A positively charged arginine is the most distinctive feature of this site. It sits in a loop of the target, ferrous iron transport protein A (FeoA) from Paenibacillus, with greasy residues close by. What should a 75-residue minibinder place around it? In each round below, mutations are made to the best design so far. Nobody has measured binding here: every structure and every effect described is computed by a structure prediction model.

The target, which may be one domain of the protein: MPEHISLLRIPMGQTVRLQSLASLHPSLRRRLTDMGIDEGSIIRLKKISLLGGPIVIECNGQLIGLRQNQVKQLEVVPTWT
The starting design: MKEALEEFKKMSLEELKARFEQNNAEMEKIMDETGGAADFNPGAKDPALARYVHRLLEEMILLEDLILEREAALQ

The arginine is the target's R67. In the starting model, the binder's helix 2 sets E28 and D32 against it as salt bridges, with M31 alongside. Helix 3 covers the target's greasy V56 and L63 with L57, and reaches the loop at S49 to L51 with E64. The loop between these helices runs past the target's R31 and G65.

## Round 1: E21R and E58P

Problem: E21, on helix 2, only grazes the target's L51, while E58, on helix 3, lies against L63. What happens when they become arginine and proline?

Solution: The pair scores below the starting design, which remains the best design so far. Neither new residue holds a steady contact, and H54 and L57 nearby lose their hold on L63. Proline fits poorly inside a helix, so E58P may disturb helix 3, though E21R changes too.

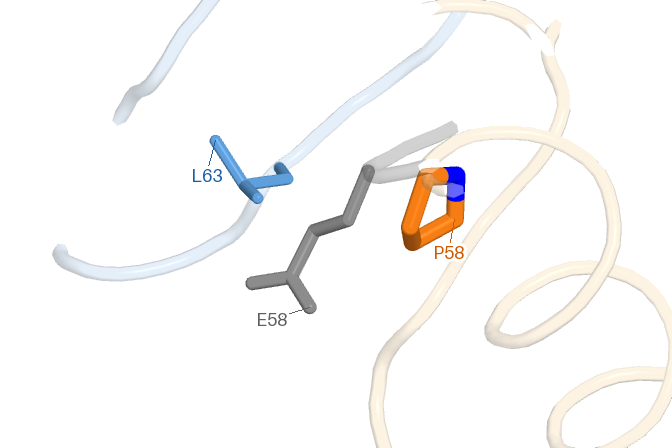
Close-up of E58P, with the old side chain in gray, the new one in orange and the target's L63 in blue. Here and below, any dashes link polar atoms that lie close in one sampled model; the text follows the consensus of the predictions, so the two can differ.

## Round 2: H54M and E64V

Problem: Both residues are on helix 3. H54 rests on the target's L63; E64 touches K47, S49 and L51, and its side chain hydrogen-bonds to S49 and to the backbone of L50 and L51. Can methionine and valine replace them?

Solution: The double mutant is inferior by the score and is not kept. M54 finds no lasting partner, and V64 keeps only L51. Valine cannot hydrogen-bond through its side chain, which probably costs something at this polar loop.

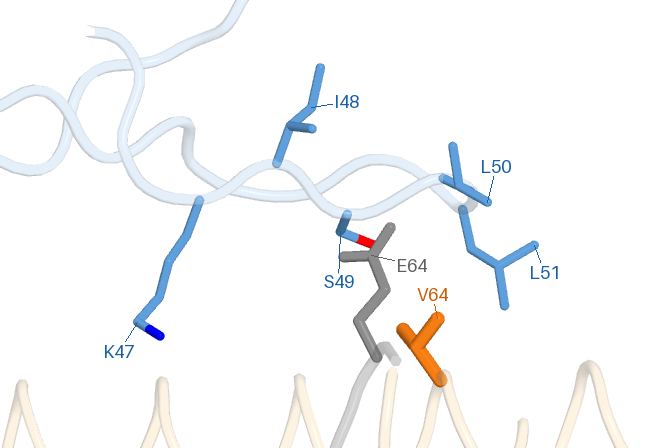
Close-up of E64V with the target's K47, I48, S49, L50 and L51.

## Round 3: D32F and I67V

Problem: D32, on helix 2, forms a salt bridge with the target's R67. I67, near the end of helix 3, presses on L51. How do phenylalanine and valine fare?

Solution: This round is predicted to diminish binding, so the starting design still leads. F32 has no steady contact, while V67 stays on L51. The likeliest loss is the charge pairing with R67, but the two mutations are not separated.

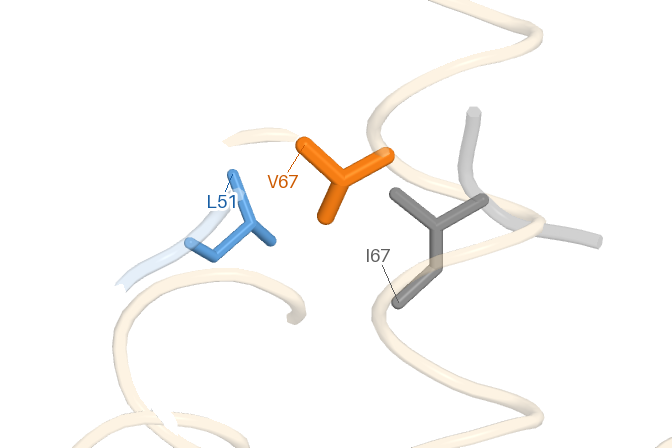
Close-up of I67V with the target's L51.

## Round 4: E58D and E64M

Problem: E58 touches the target's L63, and E64 makes its hydrogen bonds along the S49 to L51 loop. What if the first becomes a shorter acid and the second a greasy methionine?

Solution: The result scores below the best design so far, which stays as it was. D58 gains a salt bridge with the target's K47, and M64 lies against S49, L50 and L51 without hydrogen bonds. As with valine, the missing polar group at 64 may matter.

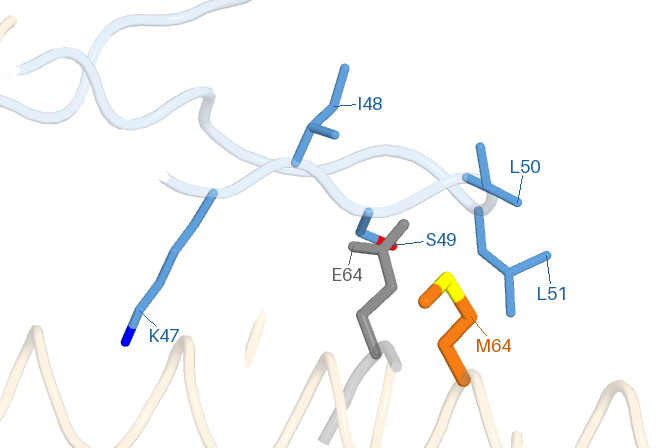
Close-up of E64M with the target's K47, I48, S49, L50 and L51.

## Round 5: M31F and A38I

Problem: M31, on helix 2, touches the target's L66 and R67. A38, in the loop, shares a backbone-to-backbone hydrogen bond with G65. What do phenylalanine and isoleucine do here?

Solution: The pair is predicted to boost binding and becomes the best design so far. F31 keeps L66 and R67 and adds P54 and G65; I38 keeps its backbone bond. A broad aromatic ring probably covers this patch more fully, although the share due to A38I is unknown.

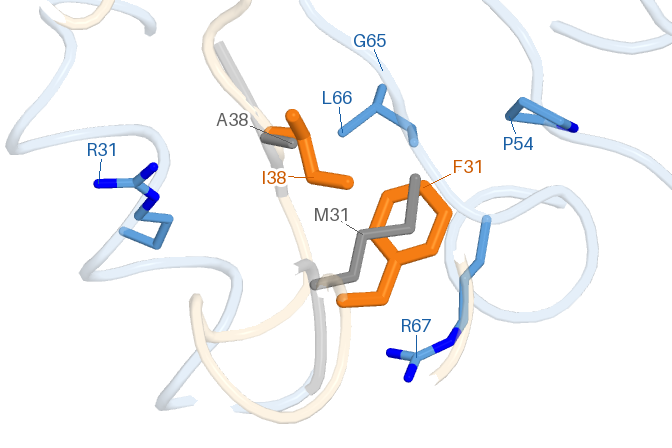
Close-up of M31F and A38I with the target's R31, P54, G65, L66 and R67.

## Round 6: E21K and I38S

Problem: E21 still only grazes the target's L51, and I38 holds G65 through its backbone. Do lysine and serine serve as well?

Solution: No, they score below the best design so far and are dropped. K21 has no steady contact. S38 keeps the bond to G65, but T34 loses its backbone hydrogen bond to the target's R31. Serine is smaller and more polar than isoleucine, and may support the loop less well.

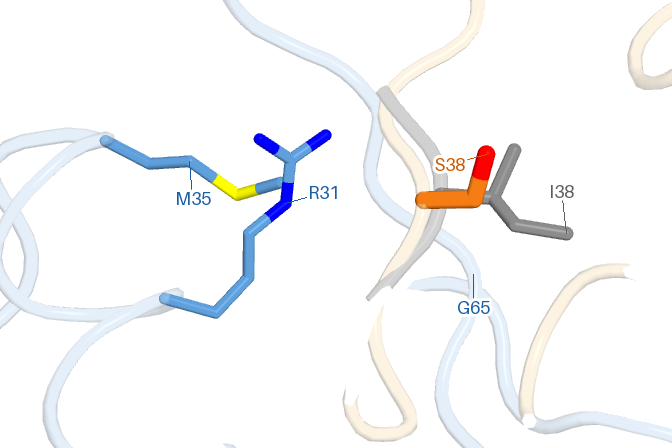
Close-up of I38S with the target's R31, M35 and G65.

## Round 7: F20L and F31Y

Problem: Two aromatic residues on helix 2 change. F20 lies on the target's L51, and F31 covers P54, G65, L66 and R67. Are leucine and tyrosine fair substitutes?

Solution: The double mutant is far inferior by the score, and the best design so far is unchanged. L20 still reaches L51. Y31 hydrogen-bonds to the backbone of L66 but loses P54 and G65. Tyrosine's added polar group may suit this greasy patch less, though F20L could share the blame.

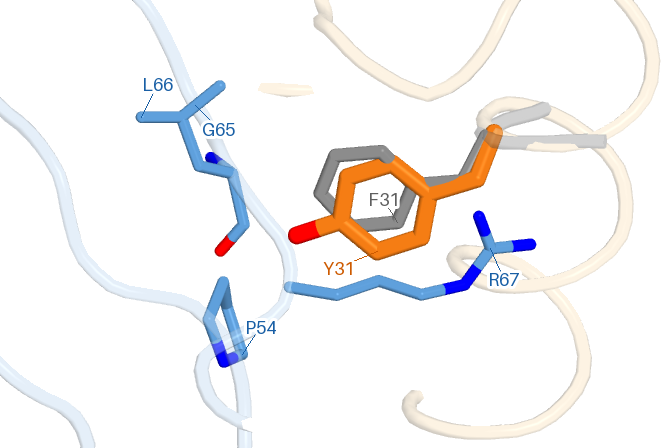
Close-up of F31Y with the target's P54, G65, L66 and R67.

## Round 8: F31E and I38Y

Problem: F31 covers the target's P54, G65, L66 and R67, while I38 bonds to G65 through its backbone. Would an acid facing R67, with a tyrosine nearby, do better?

Solution: It scores far below the best design so far and is rejected. E31 does form a salt bridge with R67 and a hydrogen bond to Q70, and Y38 touches G65 and L66. The new charge pairing apparently does not repay the lost aromatic cover.

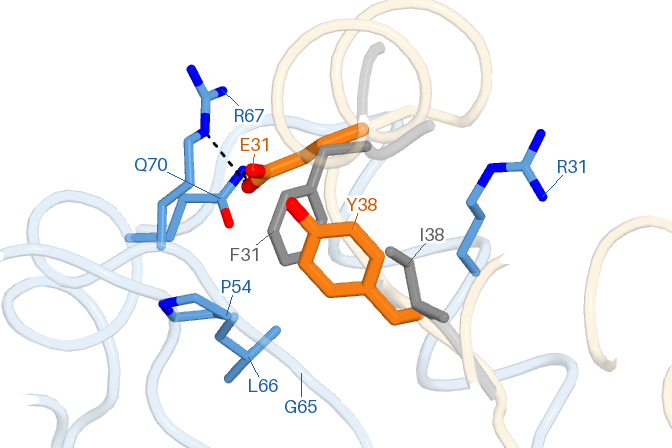
Close-up of F31E and I38Y with the target's R31, P54, G65, L66, R67 and Q70.

## Round 9: G35N and M60Q

Problem: G35, at the start of the loop, brushes the target's S27, L28 and R31. M60, on helix 3, sits against P54. What do two polar amides change?

Solution: Almost nothing: the score is level, and the mutations are not carried forward. N35 settles against S27, while Q60 loses P54, which the binder's M27 now touches. Gains and losses may simply offset each other.

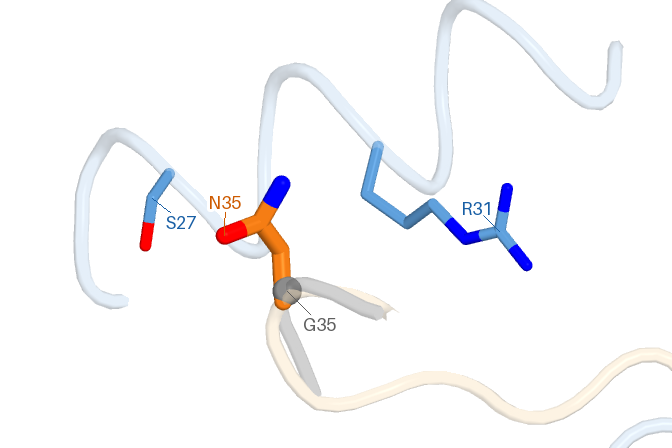
Close-up of G35N with the target's S27 and R31.

## Round 10: E28Q and G36A

Problem: E28, on helix 2, has a salt bridge and a backbone hydrogen bond to the target's R67. G36, in the loop, makes only slight contacts. What if E28 loses its charge and G36 gains a methyl group?

Solution: The pair is predicted to diminish binding greatly, and the best design so far stands. Q28 keeps the backbone bond but not the salt bridge; A36 touches L28 and bonds to Q70 through its backbone. Losing a negative charge beside R67 is a plausible cause, but G36A cannot be excluded.

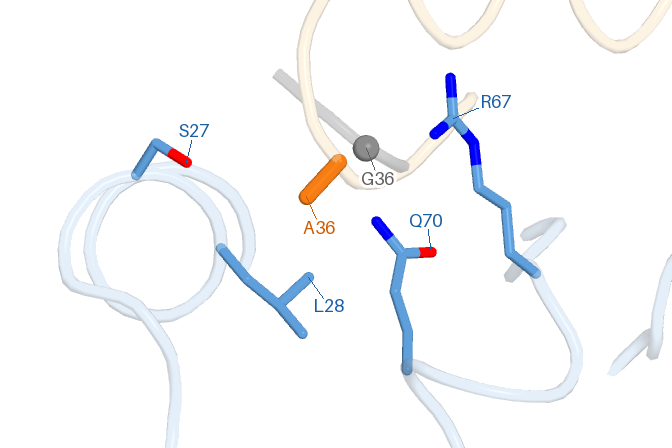
Close-up of G36A with the target's S27, L28, R67 and Q70.

## Round 11: E21R and I38L

Problem: E21 has only a faint contact with the target's L51, and I38 has its backbone bond to G65. Does it matter if they become arginine and leucine?

Solution: Hardly, since the score is about equal; the best design so far is retained. R21 touches nothing steadily. L38 keeps the backbone bond and also rests on G65. Leucine matches isoleucine in size and greasiness, which may explain the tie.

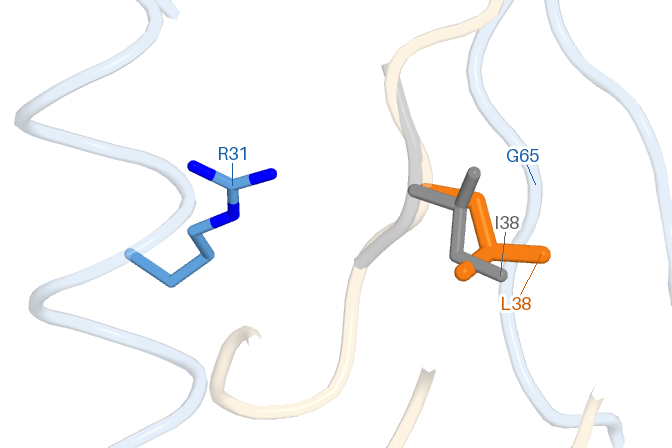
Close-up of I38L with the target's R31 and G65.

## Round 12: T34I and G35F

Problem: T34, at the end of helix 2, offers a backbone hydrogen bond to the target's R31. Next to it, G35 brushes S27, L28 and R31. Is there room for two greasy residues?

Solution: The change scores below the best design so far and is set aside. I34 loses the bond to R31, and F35 lies against S27. A large greasy ring is perhaps a poor match for a small polar serine, but T34I may be just as responsible.

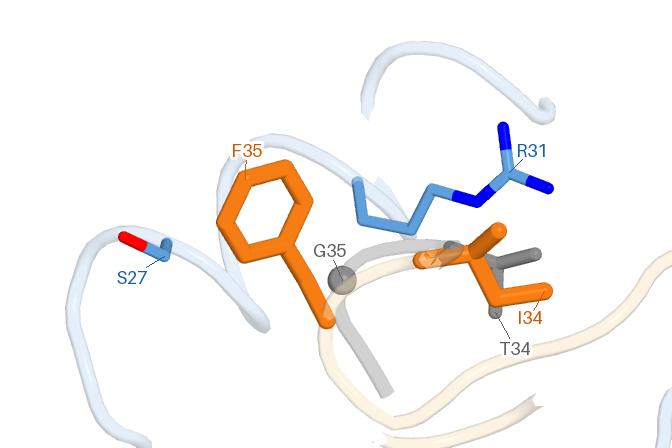
Close-up of T34I and G35F with the target's S27 and R31.

## Round 13: F31T and E64Q

Problem: F31 covers the target's P54, G65, L66 and R67. E64 hydrogen-bonds to S49 and to the backbone of L50. Can threonine and glutamine take over?

Solution: They are inferior by the score, so neither is adopted. Q64 retains the hydrogen bonds and adds one to the backbone of L51, whereas T31 reaches only R67. Threonine's smaller side chain probably leaves the patch less covered.

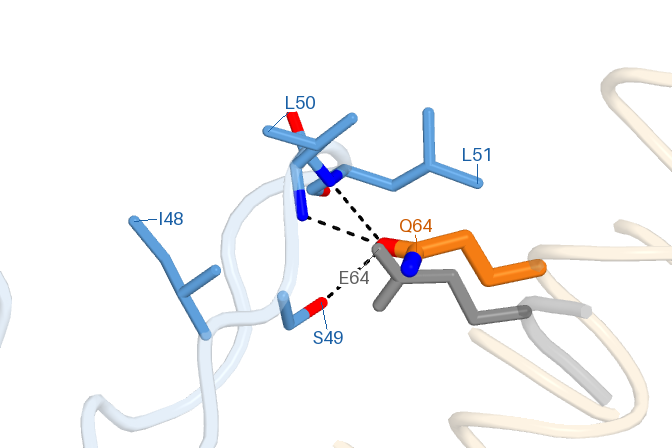
Close-up of E64Q with the target's I48, S49, L50 and L51.

## Round 14: F31Y and E64L

Problem: The same two positions change again, F31 with its four-residue patch and E64 with its hydrogen bonds at the target's S49 and L50. What do tyrosine and leucine bring?

Solution: The score falls far below that of the best design so far, which is kept. The model gives no placement reliable enough to read new contacts from, so the contacts cannot explain the drop.

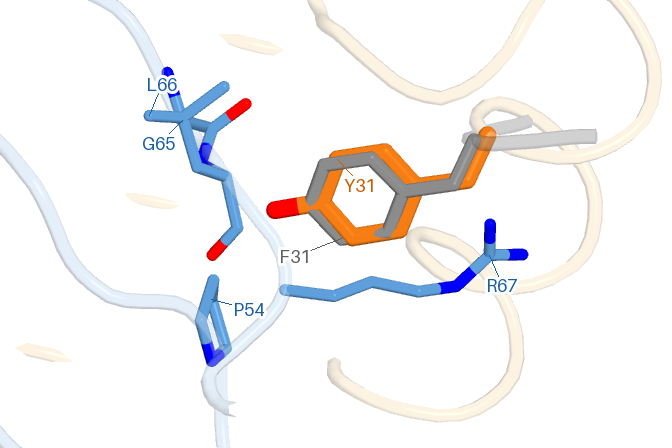
Close-up of F31Y with the target's P54, G65, L66 and R67.

## Round 15: A37N and I38V

Problem: Two loop neighbors change. A37 makes a backbone hydrogen bond to the target's R31, and I38 makes one with the backbone of G65. Do asparagine and valine preserve them?

Solution: They do not, and binding is predicted to diminish sharply; the mutations are discarded. N37 bonds to R30 instead, and V38 loses G65. Valine is only slightly smaller than isoleucine, so the contacts show a shifted loop without showing which mutation moves it.

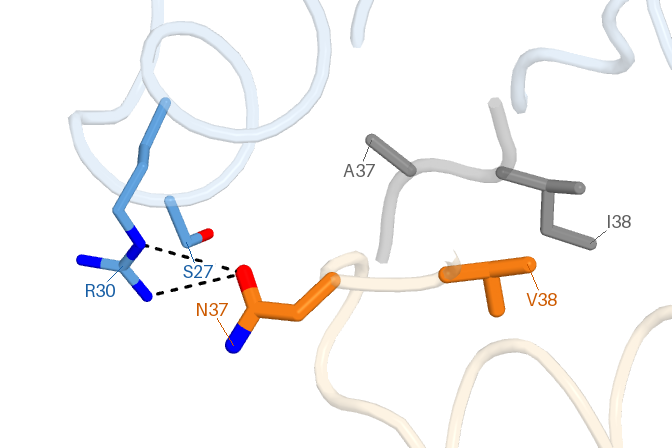
Close-up of A37N and I38V, with the old binder laid onto the new pose and the target's S27 and R30 drawn.

## Round 16: G35N and E58L

Problem: G35 brushes the target's S27, L28 and R31. E58, on helix 3, has no steady contact in the best design so far. What follows from asparagine and leucine?

Solution: The pair scores above its parent and becomes the best design so far. N35 lies against S27, a reasonable polar match, and A37 now touches R31. L58 still meets nothing on the target, so any contribution from it is unexplained.

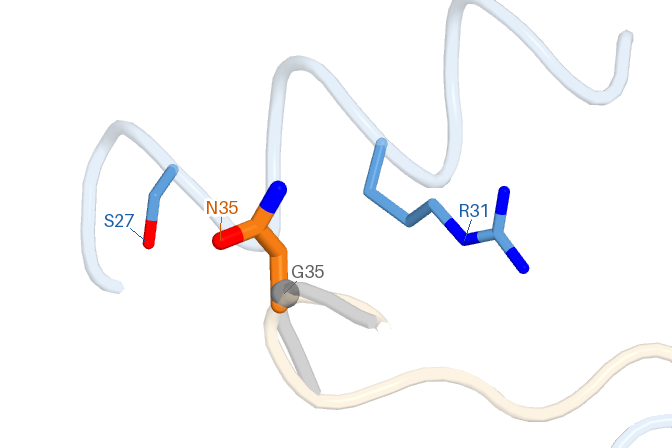
Close-up of G35N with the target's S27 and R31.

## Round 17: E7R and V53S

Problem: E7, on helix 1, and V53, on helix 3, both lack steady contact with the target. Can arginine and serine there make any difference?

Solution: Yes, the double mutant is superior by the score and is now the best design so far. Yet R7 and S53 touch the target no more than the old residues did. The contacts offer no reason for the gain.

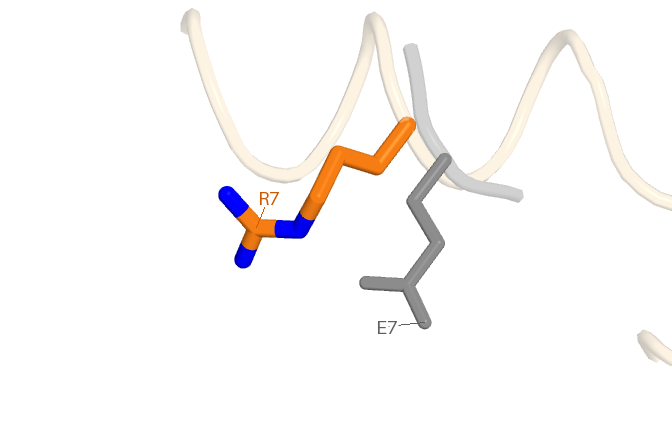
Close-up of E7R, where no target residue is close enough to be drawn.

## Round 18: D32K and D39E

Problem: D32 pairs with the target's R67. D39, in the loop, rests on M35 and hydrogen-bonds to Q62. What if the first charge is reversed and the second side chain lengthened?

Solution: The score stays about level, and the mutations are not carried forward. K32 has only a faint contact with R67, and E39 keeps M35 but not the bond to Q62. E28 still pairs with R67, which may cushion the loss.

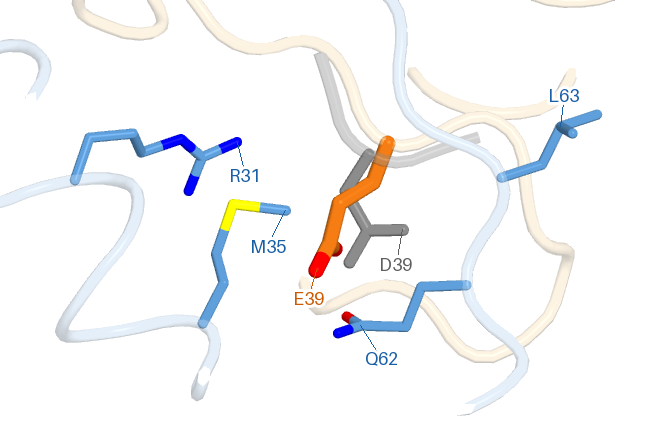
Close-up of D39E with the target's R31, M35, Q62 and L63.

## The overall best

The design from round 17 finishes as the best, scoring far above the start. It carries M31F, A38I, G35N, E58L, E7R and V53S: MKEALERFKKMSLEELKARFEQNNAEMEKIFDETNGAIDFNPGAKDPALARYSHRLLLEMILLEDLILEREAALQ

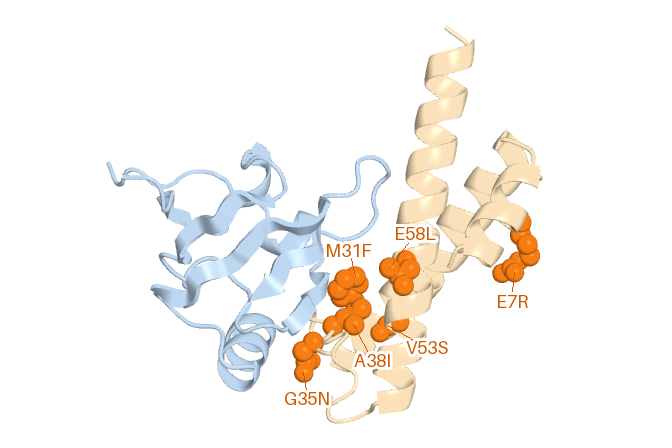
The whole final complex, with the target in pale blue, the binder in pale orange and the side chains that differ from the start as orange spheres.

## What this target wants from a binder

Problem: Which positions carry the interface, and what does each need?

Solution: The predictions favor a phenylalanine at 31, over the target's P54, G65, L66 and R67. Tyrosine, glutamate and threonine all score lower there, though always alongside a second mutation. Nearby, a negative charge at 28 looks valuable against R67. D32 is less clear: phenylalanine accompanies a loss, but lysine accompanies a tie.

At 64, glutamate is the safest choice for the S49 to L51 loop. Valine, methionine and leucine all appear in losing pairs; glutamine does too, but keeps the hydrogen bonds, so its own effect is open. In the loop, isoleucine or leucine at 38 seems to suit the stretch beside G65, whereas serine, valine and tyrosine come with losses. Asparagine at 35 fits beside S27, in one tie and one gain; phenylalanine there comes with a loss.

What to avoid, then, is polar or small replacements at 31, loss of charge at 28 and proline at 58. Because every round changes two residues, these remain leanings rather than proofs. The gain from E7R and V53S is also a reminder that a score can move without any visible change in contacts at the mutated positions.